Refining a Minibinder Against CutA

The target was the divalent-cation tolerance protein CutA from Blastopirellula.

Target sequence: MEAIIIYTTAASMEEAEHIADALVSGRLAACVQIMPGVRSVYNWRGKISQSEEVLCVIKTEAKRFKEIAQTVEQIHSYDVPELVAVPIVHGSINYLSWLNDQVGTES

Starting minibinder sequence: GMSREERERLEKLRLIAEVIKLAKAILRELGIDDRGPAGREVMKAVVKEAMKMNNRALRRFIEALKRIVAELRQ

Co-folded model of the target and the binder:
Amino acid sequence: MEAIIIYTTAASMEEAEHIADALVSGRLAACVQIMPGVRSVYNWRGKISQSEEVLCVIKTEAKRFKEIAQTVEQIHSYDVPELVAVPIVHGSINYLSWLNDQVGTES
Amino acid sequence: GMSREERERLEKLRLIAEVIKLAKAILRELGIDDRGPAGREVMKAVVKEAMKMNNRALRRFIEALKRIVAELRQ
């Protein structure tokens, strides 16, 4: 098992809830934490831009990343959404066991 | 296995995804930047309204959006 956290940002709370529901209901993610109040600052078409966004913190396994990315890209309001992952280098045994039970089934 | 309620809920997720796909297509046909203020507000409104709809309303909404896409591409 290789546990990871995937970050993606949504334009609204409603969108974040839709993403979370799709991923958890599909057993692609064990949990999605939704954190509103994110101010994003970025360069867009040569101009520094700011926007209010909602952060989705997705707990899953590395084997699910590709399917999660495909799902998010299909349902996200942005054409090119943020989708990045980091490894969970340490986790409690009981939590990691629970995570695997949620998304670690065959196929 | 899957109950009727579960099937209807999963269908709602699929229908909302289709609404989003069609709304994005409309923005592209209109040349509206999805990251710009207008595009962001349109998409936020679309998602908010779609989540309030039942599946029958969502199917009607999808058909209306398809007609708009078809007209814009003529």

All structures and binding outcomes described here came from computation, not from measurement.

Round 1 made the swap L13K in the binder's first helix, where Leu13 rested against the target's Asp21. The variant was predicted to bind more weakly, and it could not be placed on the target with confidence. A lysine near an aspartate might have formed a salt bridge, but this site seemed to prefer a compact, nonpolar side chain. The starting design remained the parent, the best design so far and the basis for the next swap.

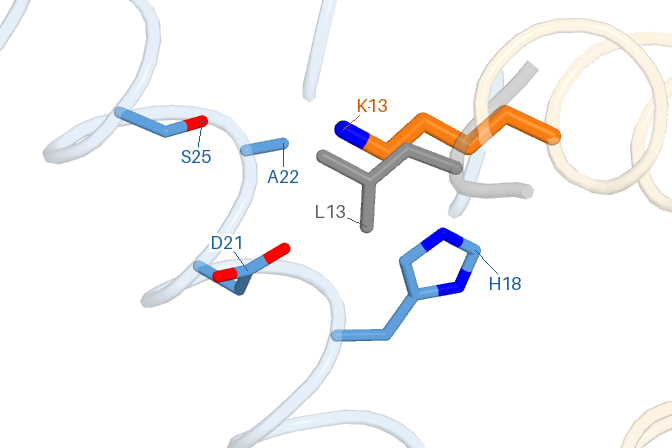
The L13K swap, with the old side chain in gray, the new one in orange, and target residues His18, Asp21, Ala22 and Ser25 in blue. In every panel, a dashed line is a polar contact in that particular model; the text goes by what most predictions agree on, which may be fewer bonds.

Round 2 tried R35V+R40M+K48I. In the binder's loop, Arg35 lay against the target's Trp44 and Tyr78 and hydrogen-bonded to the backbone of Val80. In its second helix, Arg40 hydrogen-bonded to the target's Tyr78 and Glu52 backbone, while Lys48 touched the target's Glu14. The combination underperformed in silico and gave no reliable binding mode. Nonpolar side chains could not replace the arginines' hydrogen bonds, a plausible cost, although no single swap could be blamed.

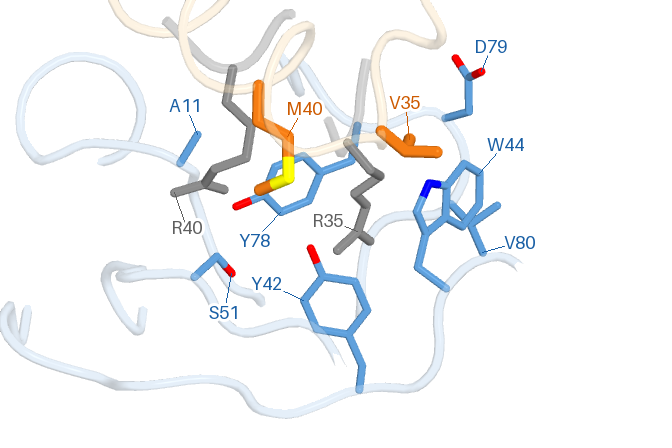
R35V and R40M among target residues including Trp44, Tyr78 and Val80.

Round 3 introduced G36S at a binder loop position with no lasting contact with the target. The variant was a better predicted binder and became the parent. Ser36 also stayed clear of the target, so contacts did not explain the gain. Serine is less flexible than glycine and may have steadied the loop.

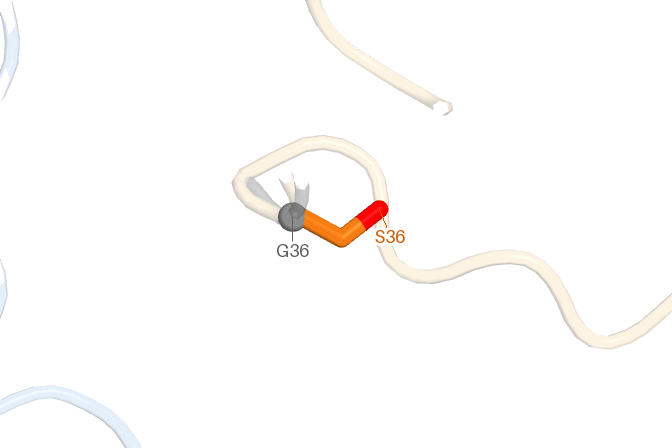
G36S, with no target residue near enough to be drawn.

Round 4 tested L13Y, replacing a leucine that now touched both His18 and Asp21 of the target. This design was predicted to bind much more weakly than the parent. No dependable complex emerged, and the aromatic ring was perhaps too bulky for the space that leucine had filled.

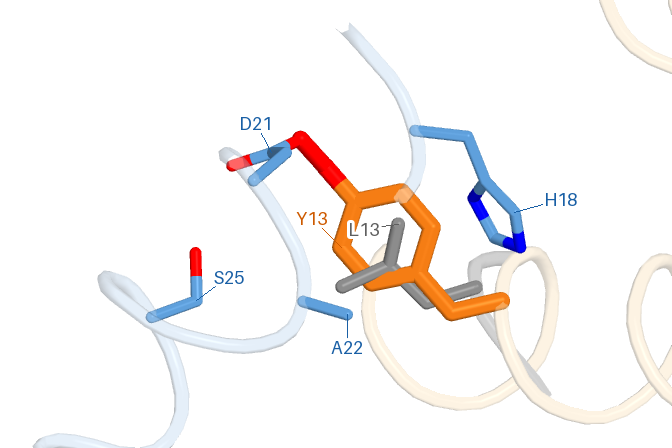
L13Y beside the target's His18, Asp21, Ala22 and Ser25.

Round 5 combined L13F+I20W+D33W+R35L. The binder's Leu13 and Arg35 held the contacts already described, and its Ile20 lay against the target's Ile75. Binder Asp33 made a hydrogen bond to the target's Trp44 and a salt bridge to its Arg45. The modelled interface deteriorated sharply, leaving the binder's position uncertain. Large rings may have crowded the first helix while the loop lost its polar anchors, but these effects could not be separated.

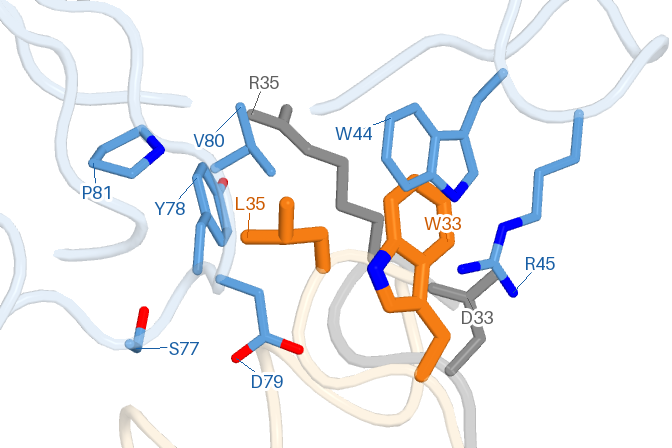
R35L and D33W, overlaid on the earlier design's pose, near the target's Trp44, Arg45, Tyr78 and Val80.

Round 6 made A17S+D33E+E49R. The binder's Ala17 touched the target's Ile75, its Asp33 engaged the target's Trp44 and Arg45, and its Glu49 had no regular partner on the target. The variant outperformed the parent in silico, and all three swaps were carried forward. Ser17 retained alanine's contact and added a hydrogen bond to the target's His18. Glu33 kept the salt bridge but gave up the bond to Trp44, while Arg49 stayed off the interface. Nearby, the binder's Asp34 came to rest on the target's Tyr78, and both it and binder Lys24 lost packing against the target's Asp79. The new hydrogen bond was a reasonable explanation, though A17S was never tested alone.

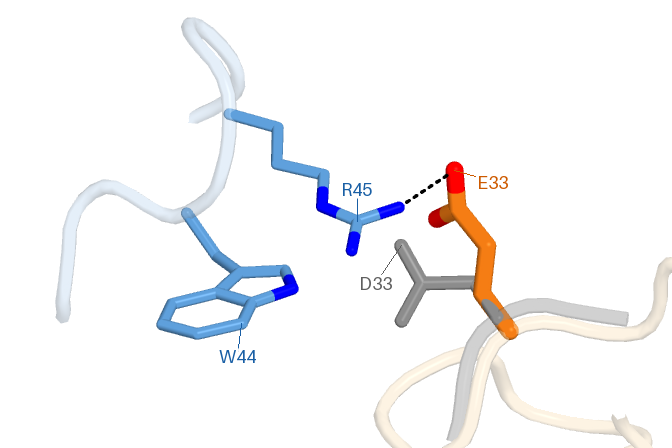
D33E next to the target's Trp44 and Arg45.

Round 7 applied R28P to the first helix, where Arg28 formed a salt bridge with the target's Asp79. The result was a poorer predicted binder. Pro28 did not engage the target, and the binder's Lys24 also lost its bridge to Asp79, although binder Asp34 packed against that residue again. The binder's Arg35 traded its bond to the target's Val80 backbone for a salt bridge with Glu53. Proline removed a complementary charge and, lacking a backbone amide hydrogen, may also have distorted the helix.

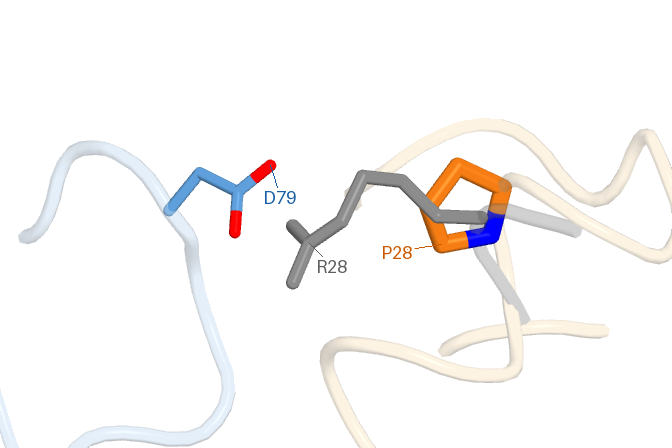
R28P and the target's Asp79.

Round 8 examined L13R, again replacing the leucine that sat against the target's His18 and Asp21. Predicted binding was far weaker. Yet Arg13 kept both contacts, reached the target's Ala22, formed a salt bridge with its Asp21 and hydrogen-bonded to its Ser25, so the contacts did not account for the loss. As with lysine, confining a long, charged side chain here may have cost more than any new interactions repaid.

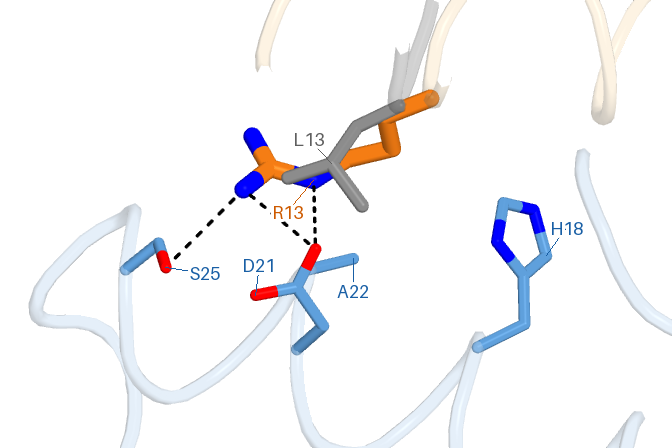
L13R with target residues His18, Asp21, Ala22 and Ser25.

Round 9 made K48A in the second helix, where Lys48 leaned on the target's Glu14. The variant performed about as well as the parent in silico and was not adopted. Ala48 still touched Glu14, suggesting that lysine's length and charge contributed little.

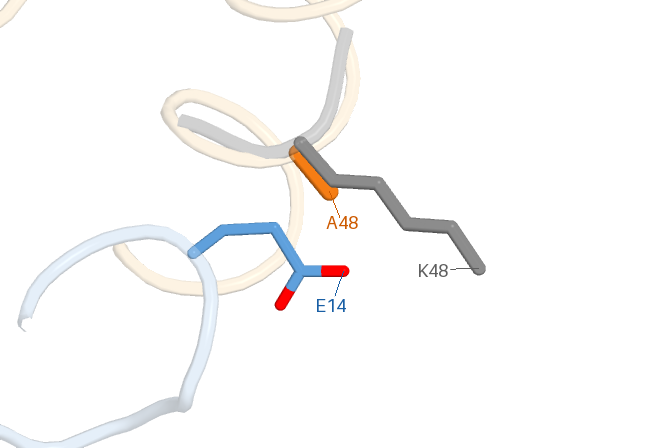
K48A beside the target's Glu14.

Round 10 joined L10T+D34R+K44L. The binder's Leu10 only grazed the target's Ser25, and its Lys44 lay against the target's Ala11 and Ser12. Binder Asp34 rested on the target's Tyr78 and hydrogen-bonded to the backbone of Asp79, close to that residue's own negative charge. The design underperformed heavily in silico, with no trustworthy placement. Charge reversal might have eased the repulsion, but arginine's side chain is larger and cannot accept a hydrogen bond as aspartate's does. Either accompanying swap could also have been responsible.

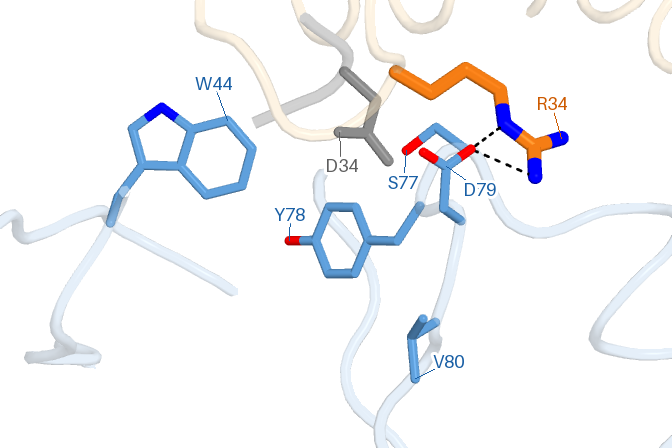
D34R near target residues including Ser77, Tyr78 and Asp79.

Round 11 tested V47I in the second helix, where Val47 touched the target's Glu14. The variant was predicted to bind more tightly and replaced the parent. Ile47 lay against both Glu14 and Glu15 of the target. Glutamate has a nonpolar stretch beneath its charged tip, and isoleucine's extra carbon probably covered these stretches more fully.

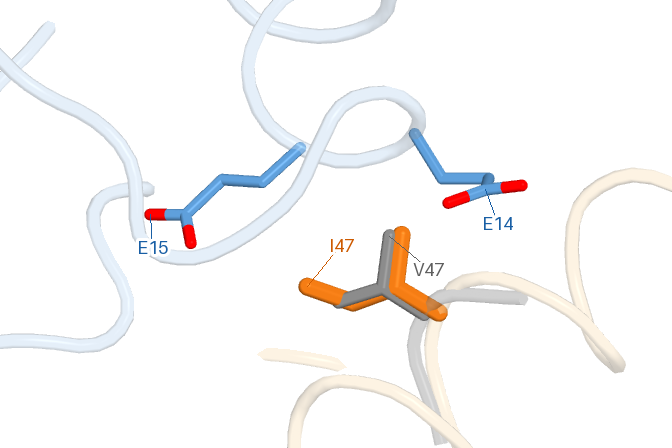
V47I with the target's Glu14 and Glu15.

Round 12 brought together L13Y+S17Y+K44N. In the parent, Leu13 touched the target's His18 and Asp21, Ser17 engaged its His18 and Ile75, and Lys44 met its Ala11 and Ser12. This was a much poorer predicted binder, and its orientation on the target was unresolved. L13Y had already been damaging alone and may have sufficed here, although a second ring in place of the small serine could have added crowding.

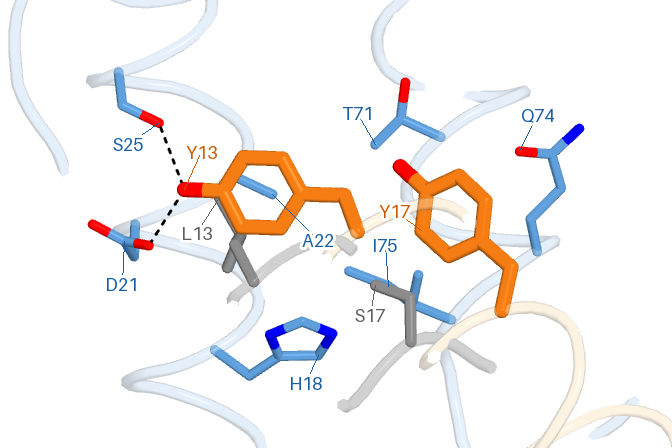
L13Y and S17Y among target residues including His18, Asp21 and Ile75.

Round 13 made R9Q+R28K+E33L+R40E. Each original residue formed a salt bridge: Arg9 with the target's Asp21, Arg28 with its Asp79, Glu33 with its Arg45, and Arg40 with its Glu53. Arg9 and Arg40 also supplied hydrogen bonds. The modelled interface deteriorated severely, and no convincing arrangement remained. Lost charge pairing was the likely cause, since only R28K preserved its charge and R40E put an acid near the target's glutamates.

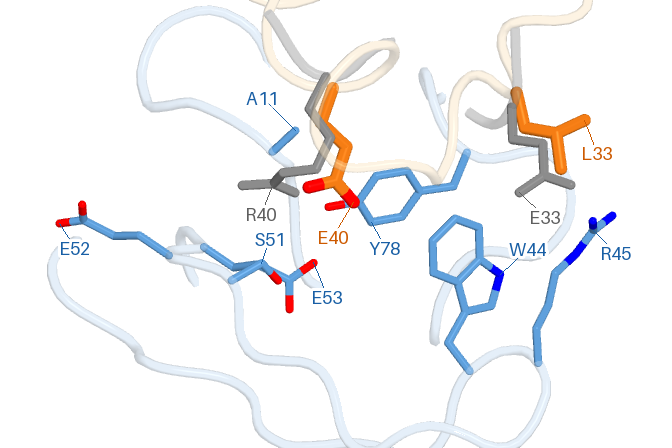
R40E and E33L, superimposed on the earlier design's pose, near the target's Arg45, Glu52, Glu53 and Tyr78.

Round 14 tried I47R, exchanging the isoleucine that lay across the target's Glu14 and Glu15. The variant was predicted to bind more weakly. Arg47 kept those contacts, added a salt bridge to Glu15, and hydrogen-bonded to the target's His18 and Ile75 backbone. However, the binder's Leu13, Lys24 and Lys48 lost packing against the target's His18, His76 and Glu14, respectively. Accommodating arginine may have disturbed a fit that the smaller valine and isoleucine allowed.

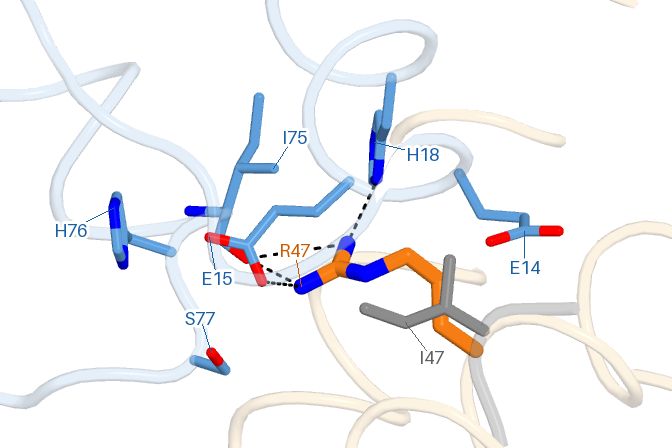
I47R among target residues including Glu14, Glu15, His18 and Ile75.

Round 15 combined L13I+D34T+P37E+I62V. The binder's Leu13 touched the target's His18 and Asp21, and its Asp34 still sat on the target's Tyr78 beside the like-charged Asp79. Binder Pro37 and Ile62 made no persistent target contacts. The modelled interface improved, and this variant became the parent.

Ile13 now lay against the target's Asp21 and Ala22. Thr34 packed against the target's Tyr78 and Asp79 and preserved the hydrogen bond to the latter's backbone, while the other two new residues stayed out of contact. Binder Lys24 exchanged its salt bridge to Asp79 for hydrogen bonds to the target's Glu73 and Gln74 backbones. Binder Arg35 bridged to the target's Glu53 instead of bonding to Val80, and binder Arg9 lost its bond to the target's Ser25. Removing a repulsive charge while keeping a hydrogen bond plausibly helped, but the gain belonged to the four swaps together.

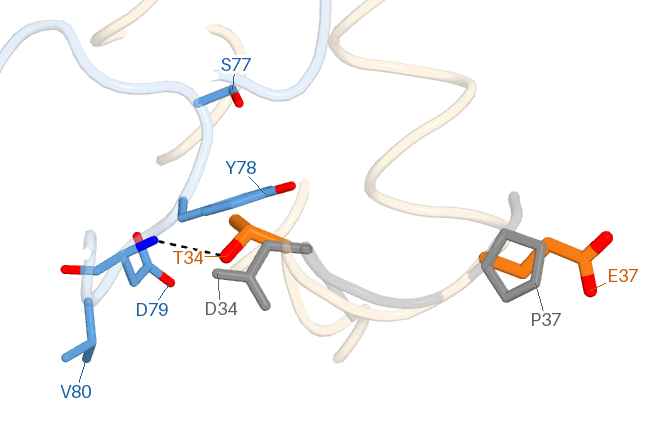
D34T and P37E with the target's Ser77, Tyr78, Asp79 and Val80.

Round 16 repeated K48A on the new parent, whose Lys48 still touched the target's Glu14. Predicted binding was essentially unchanged, and the parent was retained. Alanine again kept the contact, supporting the idea that this position did not need a charge.

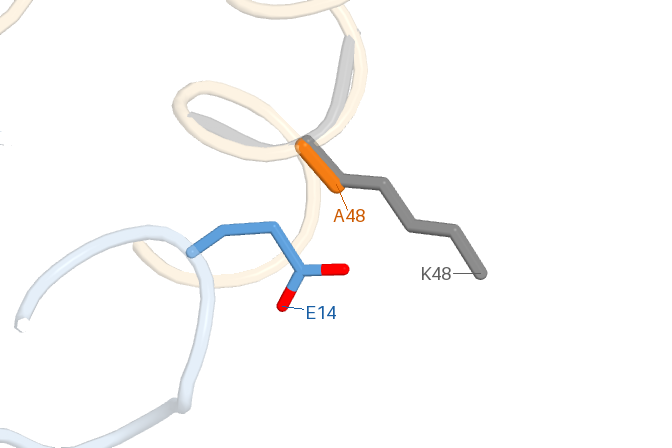
K48A and the neighbouring target residue Glu14.

Round 17 introduced K21L+R28H+E33M. The binder's Lys21 rested on the target's Gln74, while its Arg28 and Glu33 paired with the target's Asp79 and Arg45. The variant underperformed the parent in silico. Leu21 only brushed Gln74, His28 had no stable contact, and Met33 lay against the target's Trp44, while binder Ser17 regained contact with the target's Ile75. The added packing apparently did not make up for the lost salt bridges.

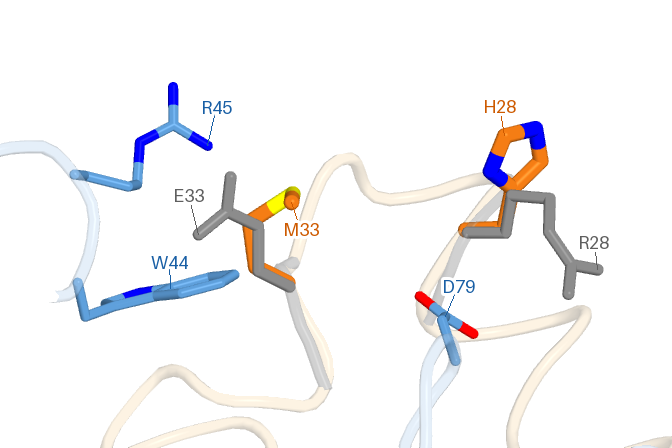
E33M and R28H near the target's Trp44, Arg45 and Asp79.

Round 18 tested I16Y+K21Y+T34N+R35L. The binder's Ile16 and Lys21 touched the target's His18 and Gln74, respectively. In the binder's loop, Thr34 engaged the target's Tyr78 and Asp79, and Arg35 engaged its Trp44, Tyr78 and Glu53. The design was predicted to bind far more weakly and had no well-defined bound position. Every variant lacking Arg35 had fared poorly, which suggested that it mattered, but each also carried other swaps.

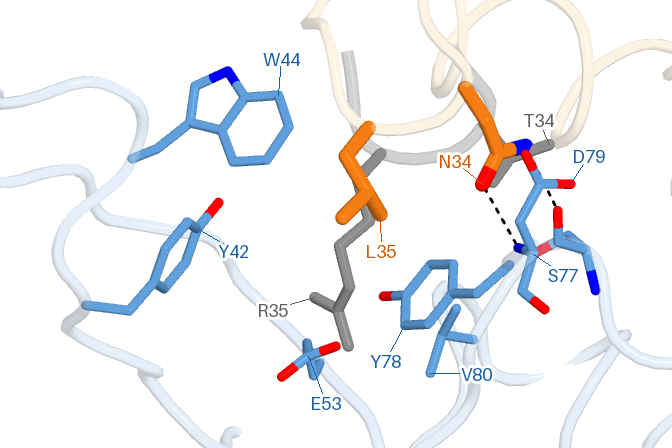
T34N and R35L among target residues including Trp44, Glu53, Tyr78 and Asp79.

The best design overall was the one from round 15, carrying L13I+A17S+D33E+D34T+G36S+P37E+V47I+E49R+I62V. It was a far better predicted binder than the starting design, and its interface was modelled with confidence.

Final minibinder sequence: GMSREERERLEKIRLISEVIKLAKAILRELGIETRSEAGREVMKAVIKRAMKMNNRALRRFVEALKRIVAELRQ

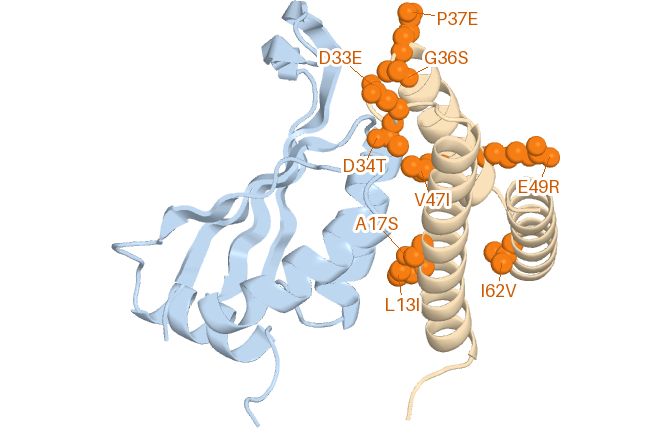
The final complex, with the target in pale blue, the binder in pale orange, and side chains that differ from the start as orange spheres.

Along the binder's first helix, the predictions favored modest side chains against the target's His18, Asp21, Ala22 and Ile75: leucine or isoleucine at 13, a small hydrogen-bonding serine at 17, and the original isoleucines at 16 and 20. Basic residues flanked this patch, with Arg9 pairing with the target's Asp21, Lys24 bonding to its backbone, and Arg28 pairing with its Asp79.

In the binder's loop, the favored design offered an acid at 33 for the target's Arg45, a neutral hydrogen-bonding threonine at 34 beside its Asp79, and serine in place of glycine at 36. Binder Arg35 and Arg40 combined packing with polar bonds around the target's Trp44, Glu52, Glu53 and Tyr78. On the second helix, isoleucine at 47 best suited the target's Glu14 and Glu15, while Met43, Lys44 and Met51 supplied further packing and position 48 tolerated alanine. Only G36S and V47I were shown to help on their own, so the other gains rested on combinations.

The predictions disfavored aromatic or basic residues at binder position 13, proline at 28, arginine at 47, and combinations that stripped away the charged anchors in and around the loop. On this acidic surface, they favored keeping the main charge pairs and refining the fit over adding new positive charges.